The starting design was a three-helix minibinder of 66 residues, modelled against ribosome-binding factor A from the Nitrospinae/Tectomicrobia group.

Target sequence: MQYPRAARVAELIHAELSSLLLKEVKDPRVKNVVITRVEVSRDMRLATAHFSRYGEGRGSEEEIAEGLIGLDRAVGFLRAKLGERLELRVVPNLRFLVDRGVAYSDEIERLLAGIRKRERRKKEAR

Starting binder sequence: QMSPREFAFFLINAVIILKLEGEYTKEEIREIARKVVEKLKKRVPQLSAEERERRLERAMDVVFGR

Modelled complex:
Amino acid sequence: MQYPRAARVAELIHAELSSLLLKEVKDPRVKNVVITRVEVSRDMRLATAHFSRYGEGRGSEEEIAEGLIGLDRAVGFLRAKLGERLELRVVPNLRFLVDRGVAYSDEIERLLAGIRKRERRKKEAR
Amino acid sequence: QMSPREFAFFLINAVIILKLEGEYTKEEIREIARKVVEKLKKRVPQLSAEERERRLERAMDVVFGR
Repeated sequence: MQYPRAARVAELIHAELSSLLLKEVKDPRVKNVVITRVEVSRDMRLATAHFSRYGEGRGSEEEIAEGLIGLDRAVGFLRAKLGERLELRVVPNLRFLVDRGVAYSDEIERLLAGIRKRERRKKEAR
Repeated sequence: QMSPREFAFFLINAVIILKLEGEYTKEEIREIARKVVEKLKKRVPQLSAEERERRLERAMDVVFGR
């Protein structure tokens, strides 16, 4: 039986982590880190956030390792902010994993590239 | 097929990527995100148009809100 609470909390954590990393974490190692998905355990004690990096060369092993180091150093701050913003009585522990799944990152990039290509053609036809 | 949760993640991530590229205004990103929703709507049939729009606005707020 799938209960929606864990799924709802995963959506909320994803949104808040994404905002926090974009706006409030200043460590250069987390620059261009994107949280691709979040999973919350059934007992609500663990949130696993999968990440990748965006930019030219995307996801060299060195850049990925630096991203993980920066995320791990920020984990206490991020968890505290999640508890504050989401008003959770018990805040899940955060674990960060590299998203090595090609499907999510490549699917987003391919879809955006197709949209950008169509927009360029429409502009040129004017 | 895409779950509503996967749709929400995908949309937030798309808006973030567009922001990080730095070539688009907020309104341009909104319009591109609308096109993303149109391309994905058949993959998430359990969401109404209103529910998809709400997730689009949430994604914009994540990136451009407070």

All structures and binding outcomes described here were predicted by computation, not measured.

The binder's first helix ran through the middle of the site. Its Phe9 lay against target His14, Arg37 and Val38, its Asn13 hydrogen-bonded to target His14 and the Thr36 backbone, and its Ile17 met target Tyr54 and Leu112. The second helix covered Leu111 and Ile115 on the target's C-terminal helix, while the third rested on the target helix bearing Ala15 and Leu22.

Round 1 changed binder valine 36 to tryptophan, and this sequence was predicted to bind the target more loosely. On the second helix, the valine had nestled against target Leu111 and Ile115. The variant could not be placed reliably on the target, perhaps because an indole ring needs much more room than valine. The starting sequence remained the working design.

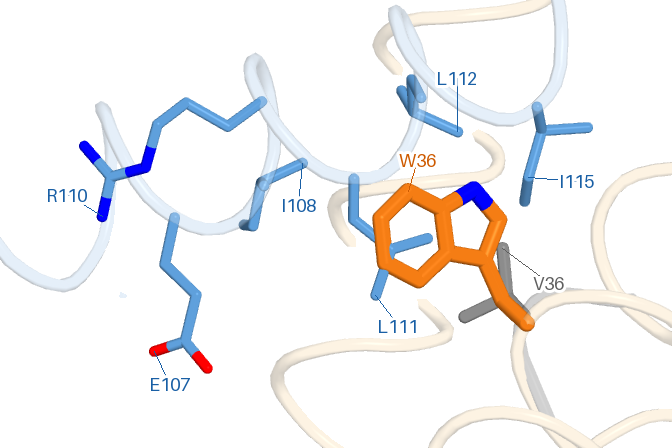
Valine 36 (gray) to tryptophan (orange), overlaid on the earlier pose, with target residues including Leu111 and Ile115 in blue. Each close-up shows one of several predicted models, with close polar atoms joined by dashes; the discussion ignores those that don't recur across predictions.

In round 2, changing leucine 20 to arginine was expected to make the complex form less readily. This first-helix leucine had only grazed target Leu22, Asn32 and Val34, and the variant had no dependable pose. A long, charged side chain may have been unwelcome beside that partly nonpolar patch. Leucine was retained.

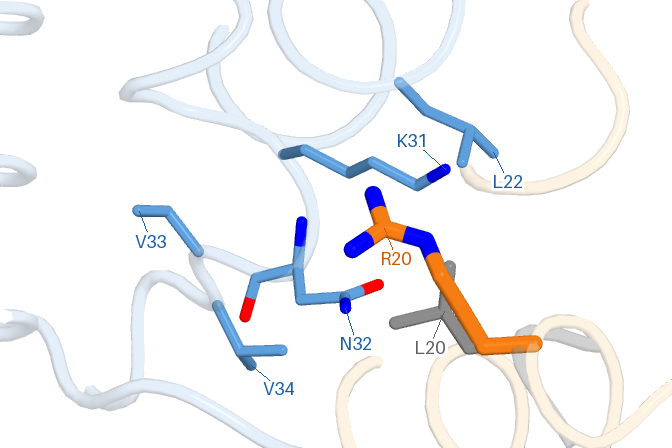
Leucine 20 to arginine, overlaid on the earlier pose, near target Leu22, Asn32 and Val34.

Round 3 changed isoleucine 16 to histidine, and the modelled interaction suffered. One helical turn from binder Leu20, the isoleucine had lightly brushed target Ser18 and Val34. The variant's placement was uncertain, so contacts offered little explanation, though a polar ring is a poor mimic of a branched hydrocarbon. The change was dropped.

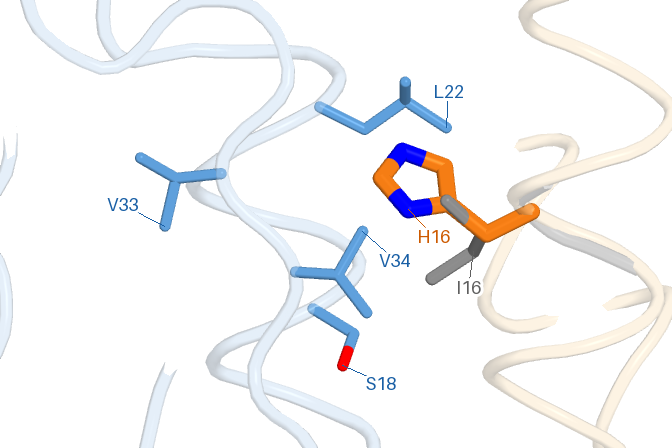
Isoleucine 16 to histidine, overlaid on the earlier pose, near target Ser18, Leu22 and Val34.

With leucine 18 to tyrosine, in round 4, predicted binding was about as strong as in the working design. The first-helix leucine had touched target Leu112. Tyrosine reached target Ile115 and Arg116 and hydrogen-bonded to the backbone of Leu112 and Arg116. Losses elsewhere, including the bond from binder Asn13 to target Thr36, may have cancelled those gains. Leucine stayed.

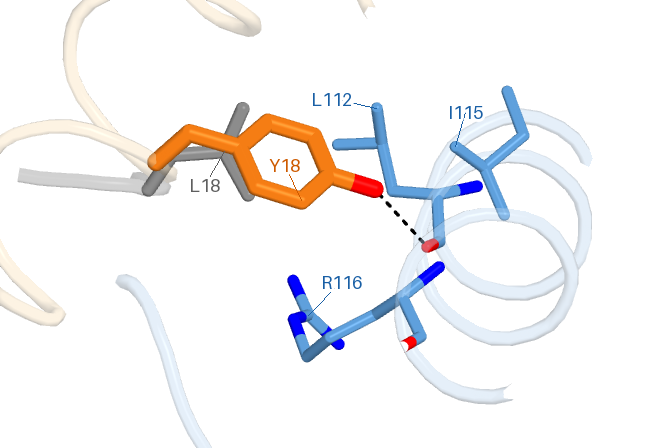
Leucine 18 to tyrosine, with target Leu112, Ile115 and Arg116.

Round 5 changed isoleucine 17 to asparagine, giving a sequence predicted to bind far more loosely. Isoleucine had leaned on target Tyr54 and Leu112, whereas the variant found no trustworthy placement. An amide gives up favorable bonds to water when buried, and these largely nonpolar neighbors probably offered little in return. Isoleucine was kept.

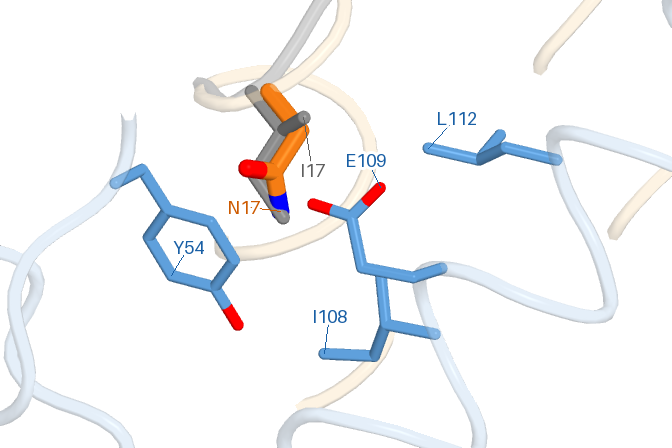
Isoleucine 17 to asparagine, overlaid on the earlier pose, near target Tyr54, Ile108 and Leu112.

When round 6 changed valine 62 to glutamate, the complex was expected to form far less readily. This third-helix valine had sat against target Ala15, Ser18 and Ser19, with its backbone hydrogen-bonded to target Lys23. No reliable arrangement emerged for glutamate, whose length or charge may have been hard to accommodate so close to the target helix. Valine remained.

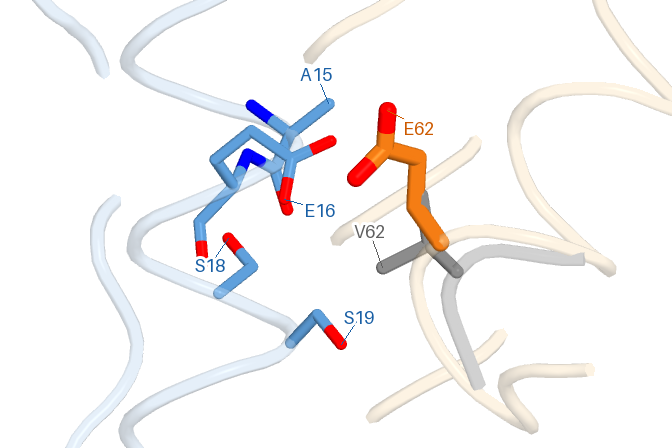
Valine 62 to glutamate, overlaid on the earlier pose, near target Ala15, Glu16, Ser18 and Ser19.

Round 7 changed alanine 8 to serine, and the predicted interaction benefited. Early in the first helix, alanine had made only glancing contact with target Glu11. Serine added a hydroxyl near that acid but held no consistent contact with the target, so the contacts did not explain the gain. The Ser8 variant became the working design.

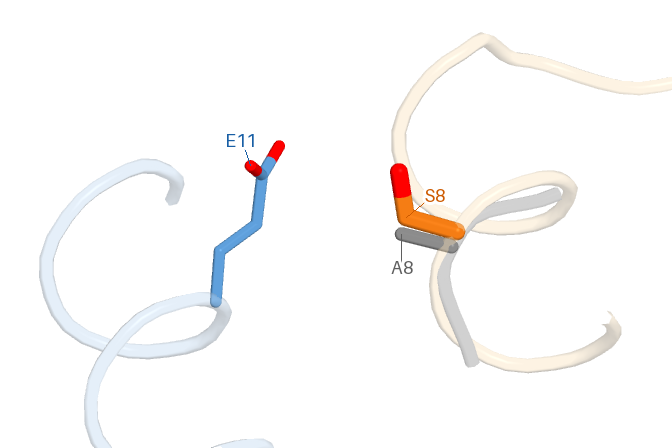
Alanine 8 to serine, with target Glu11.

With valine 62 to isoleucine, in round 8, computed binding was far weaker than in the working design. Valine had fitted against target Ala15 and Ser19, its backbone bonded to target Lys23, but the variant could not be positioned with confidence. Isoleucine is nonpolar and only one carbon larger. Taken with the glutamate result, this suggested a tight limit on size, and valine stayed.

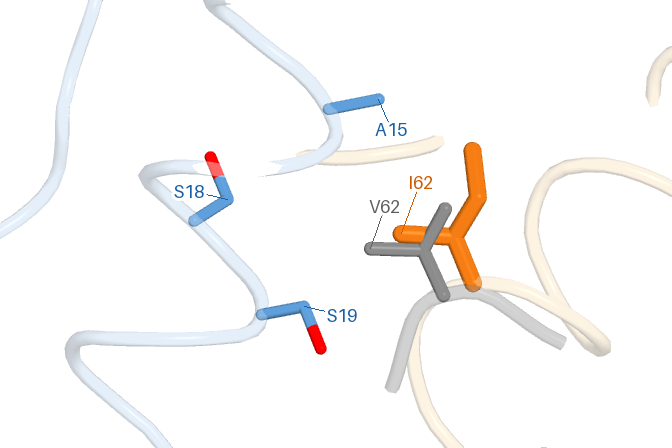
Valine 62 to isoleucine, with target Ala15, Ser18 and Ser19.

Round 9 changed leucine 18 to glycine, and the sequence was predicted to bind about as tightly as before. Contact between this position and target Leu112 nearly vanished, but binder Ile32 now reached Leu112 and binder Ala14 reached target Ile108, while binder Lys35 lost its salt bridge to target Glu119. With both tyrosine and glycine tolerated, this side chain seemed to contribute little. The working design was unchanged.

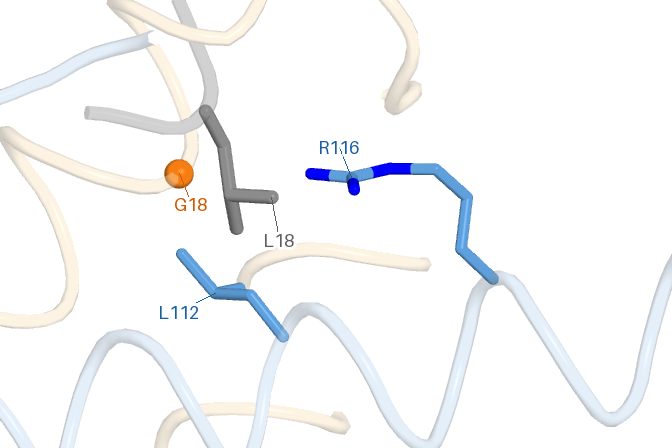
Leucine 18 to glycine, with target Leu112 and Arg116.

In round 10, changing asparagine 13 to tryptophan was expected to make the complex form far less readily. Asparagine had touched target Val34 and hydrogen-bonded to the backbone of target Ile35 and Thr36. Tryptophan spread across target Val34, Thr36, Tyr104, Ser105 and Ile108 without those bonds. Broader contact apparently could not replace an amide matched to a strand's backbone, and the change was discarded.

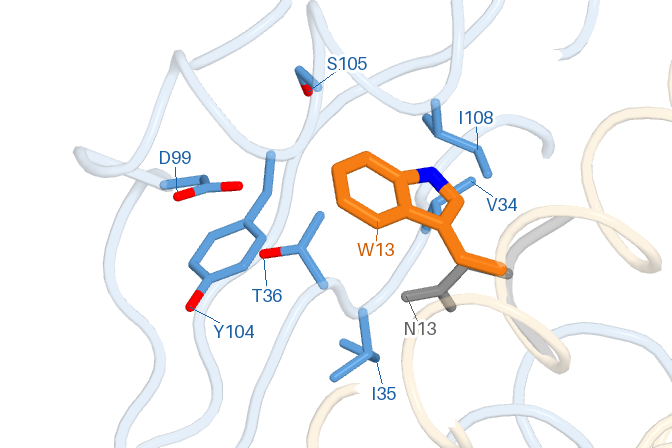
Asparagine 13 to tryptophan, with target Val34, Ile35, Thr36, Tyr104 and Ile108.

Round 11 changed arginine 5 to leucine, and the modelled interaction benefited greatly. Near the start of the first helix, arginine had lain against target Glu11 without forming a salt bridge. Leucine kept that contact and added target Ala7, while binder Ser8 now touched and hydrogen-bonded to Glu11. A compact nonpolar side chain plausibly let this end of the helix settle more closely. Leu5 joined Ser8 in the working design.

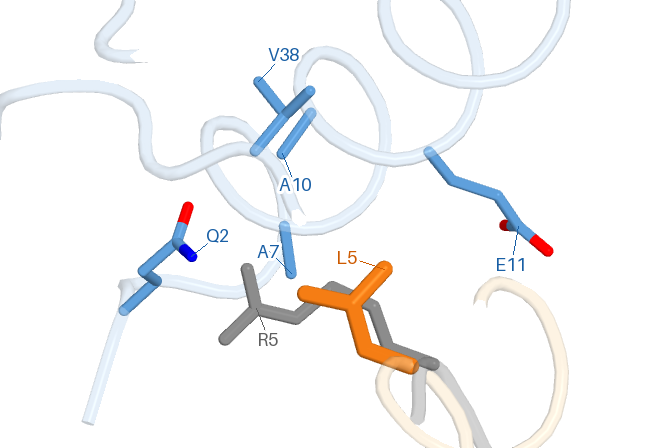
Arginine 5 to leucine, with target Ala7, Ala10 and Glu11.

With phenylalanine 9 to tyrosine, in round 12, predicted binding was far weaker than in the working design. Both rings met target His14 and Arg37, but tyrosine exchanged packing against target Val38 for a hydrogen bond to its backbone. Binder Asn13 lost its bond to target Thr36, and binder Ser8 and Phe10 lost packing against target Glu11 and Leu111, respectively. Making room for the hydroxyl may have shifted the helix. Phenylalanine was retained.

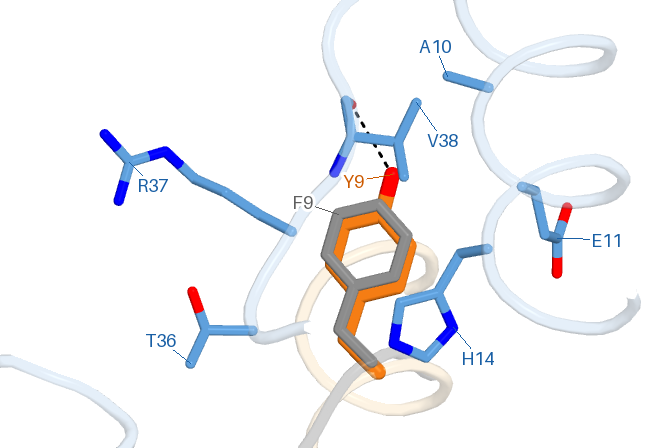
Phenylalanine 9 to tyrosine, with target His14, Thr36, Arg37 and Val38.

Round 13 changed lysine 39 to valine, and the sequence was modelled as binding with roughly unchanged tightness. The second-helix lysine had stretched across target Leu111 and Ile115, close to the like charge of target Arg118. Valine removed that charge but touched only Leu111, and binder Val36 also lost target Ile115. Less repulsion may have balanced less packing. Lysine stayed.

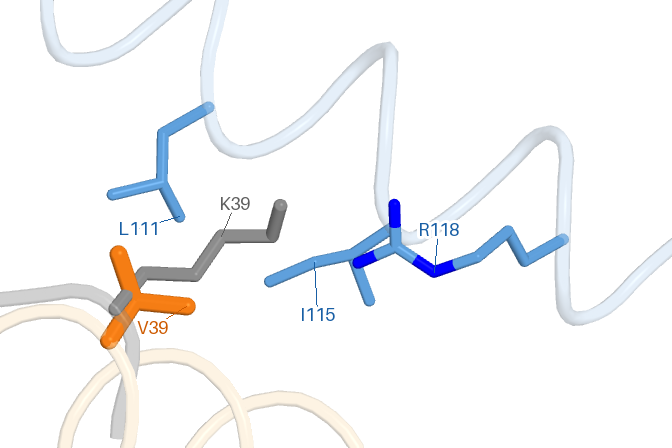
Lysine 39 to valine, with target Leu111, Ile115 and Arg118.

When round 14 changed phenylalanine 10 to tyrosine, the complex was expected to form about as readily. Phenylalanine had rested on target Glu107, Ile108 and Leu111. Tyrosine traded Leu111 for target Tyr104 and hydrogen-bonded to the backbone of Glu107 and Ile108. A hydroxyl evidently fitted more easily here than at neighboring binder position 9, but the change was not carried forward.

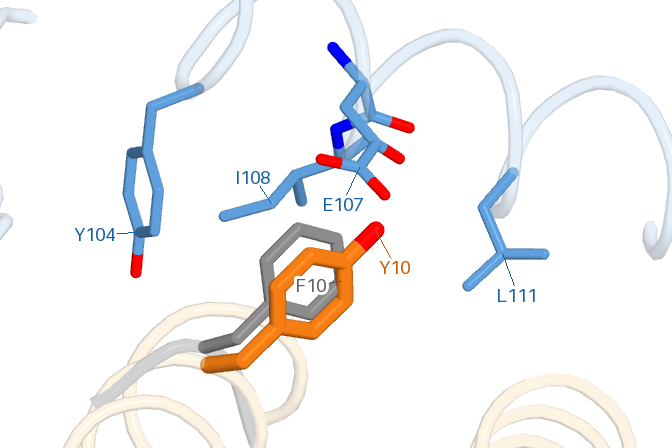
Phenylalanine 10 to tyrosine, with target Tyr104, Glu107, Ile108 and Leu111.

Round 15 changed asparagine 13 to tryptophan, now with binder Leu5 present, and the predicted interaction suffered. Hydrogen bonds to target His14 and the backbone of target Ile35 and Thr36 disappeared, and the indole covered the same surface as in round 10. Binder Phe10 gained contact with target Tyr104. A setback in both backgrounds supported the inference that the small amide mattered, and it was kept.

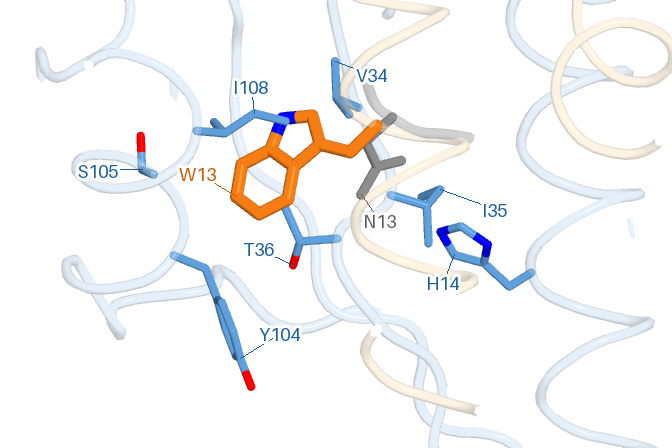
Asparagine 13 to tryptophan, with target His14, Ile35, Thr36 and Tyr104.

With isoleucine 17 to tryptophan, in round 16, computed binding was about as strong as in the working design. Both side chains contacted target Tyr54, Ile108 and Leu112. Among the adjustments elsewhere, binder Asn13 gained a hydrogen bond to target Tyr104 and binder Lys19 lost touch with target Leu22. The patch seemed to accept a larger hydrophobic group without rewarding it, and isoleucine remained.

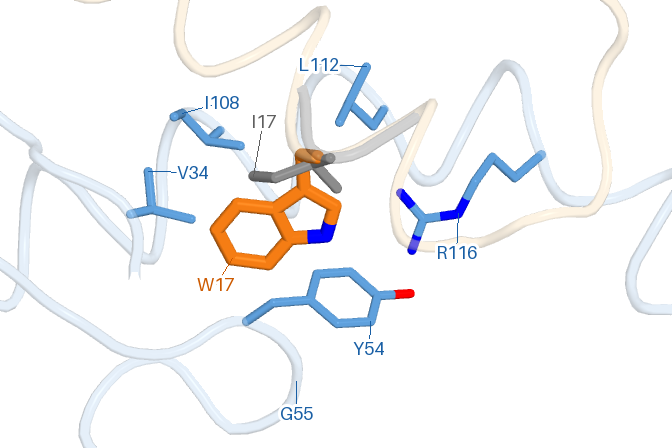
Isoleucine 17 to tryptophan, with target Tyr54, Ile108 and Leu112.

Round 17 changed isoleucine 17 to serine, and this sequence was predicted to bind more loosely. Serine still met target Tyr54 but no longer reached target Ile108 or Leu112, and binder Glu21 lost its hold on Tyr54. New contacts with target Tyr3 elsewhere apparently did not compensate. Alongside asparagine and tryptophan, serine pointed to a need for nonpolar bulk here, and it was set aside.

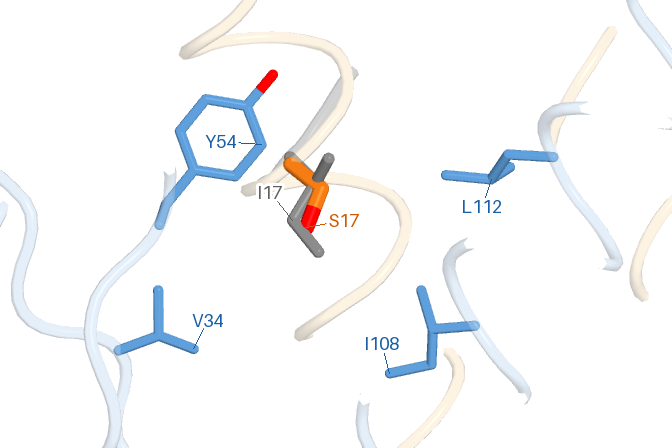
Isoleucine 17 to serine, with target Val34, Tyr54, Ile108 and Leu112.

In round 18, changing leucine 5 to tryptophan was expected to make the complex form less readily. Tryptophan preserved leucine's contacts with target Ala7 and Glu11 and added target Tyr3. Farther away, however, binder Phe10, Ile17 and Val36 lost target Leu111, Ile108 and Ile115, respectively. The large ring may have tilted the binder away from the target's C-terminal helix. Leucine was retained.

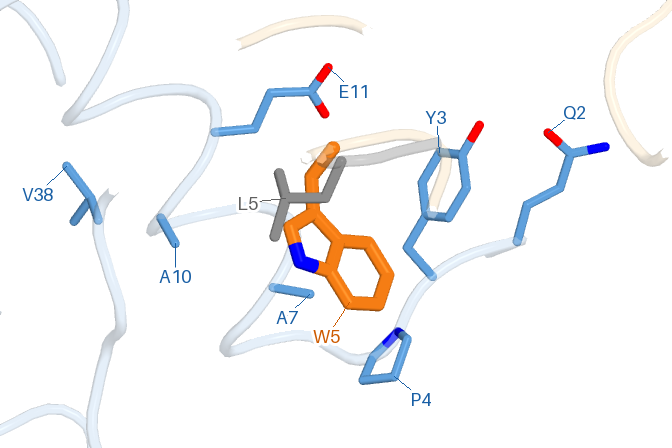
Leucine 5 to tryptophan, with target Tyr3, Ala7 and Glu11.

The best design of the series combined alanine 8 to serine with arginine 5 to leucine. It ranked far above the start in predicted binding, and its interface was modelled with confidence.

Final binder sequence: QMSPLEFSFFLINAVIILKLEGEYTKEEIREIARKVVEKLKKRVPQLSAEERERRLERAMDVVFGR

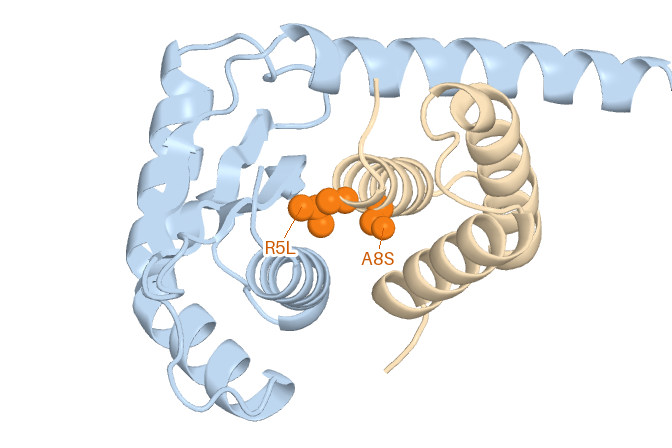
The final complex, with the target pale blue, the binder pale orange, and the changed binder side chains Leu5 and Ser8 as orange spheres.

For this target, the predictions favored an interface carried mainly by the binder's first helix. Leucine suited position 5, against target Ala7 and Glu11, better than arginine or tryptophan, and with it in place serine at 8 could hydrogen-bond to Glu11. Position 9 preferred phenylalanine to tyrosine, position 13 an asparagine bonded to the target's strand, and position 17 a substantial hydrophobic side chain facing target Tyr54, Ile108 and Leu112. Around this center, the predictions favored keeping the binder's aliphatic Ile16 and Leu20 and its compact Val36 and Val62, while positions 10, 18 and 39 tolerated the replacements tried.

The changes to avoid were polar or charged groups at binder positions 16, 17 and 20, a hydroxyl on the ring at 9, and extra bulk at 13, 36 and 62. An added hydrogen bond or a wider patch of contact often brought no predicted benefit when existing contacts were lost along the way.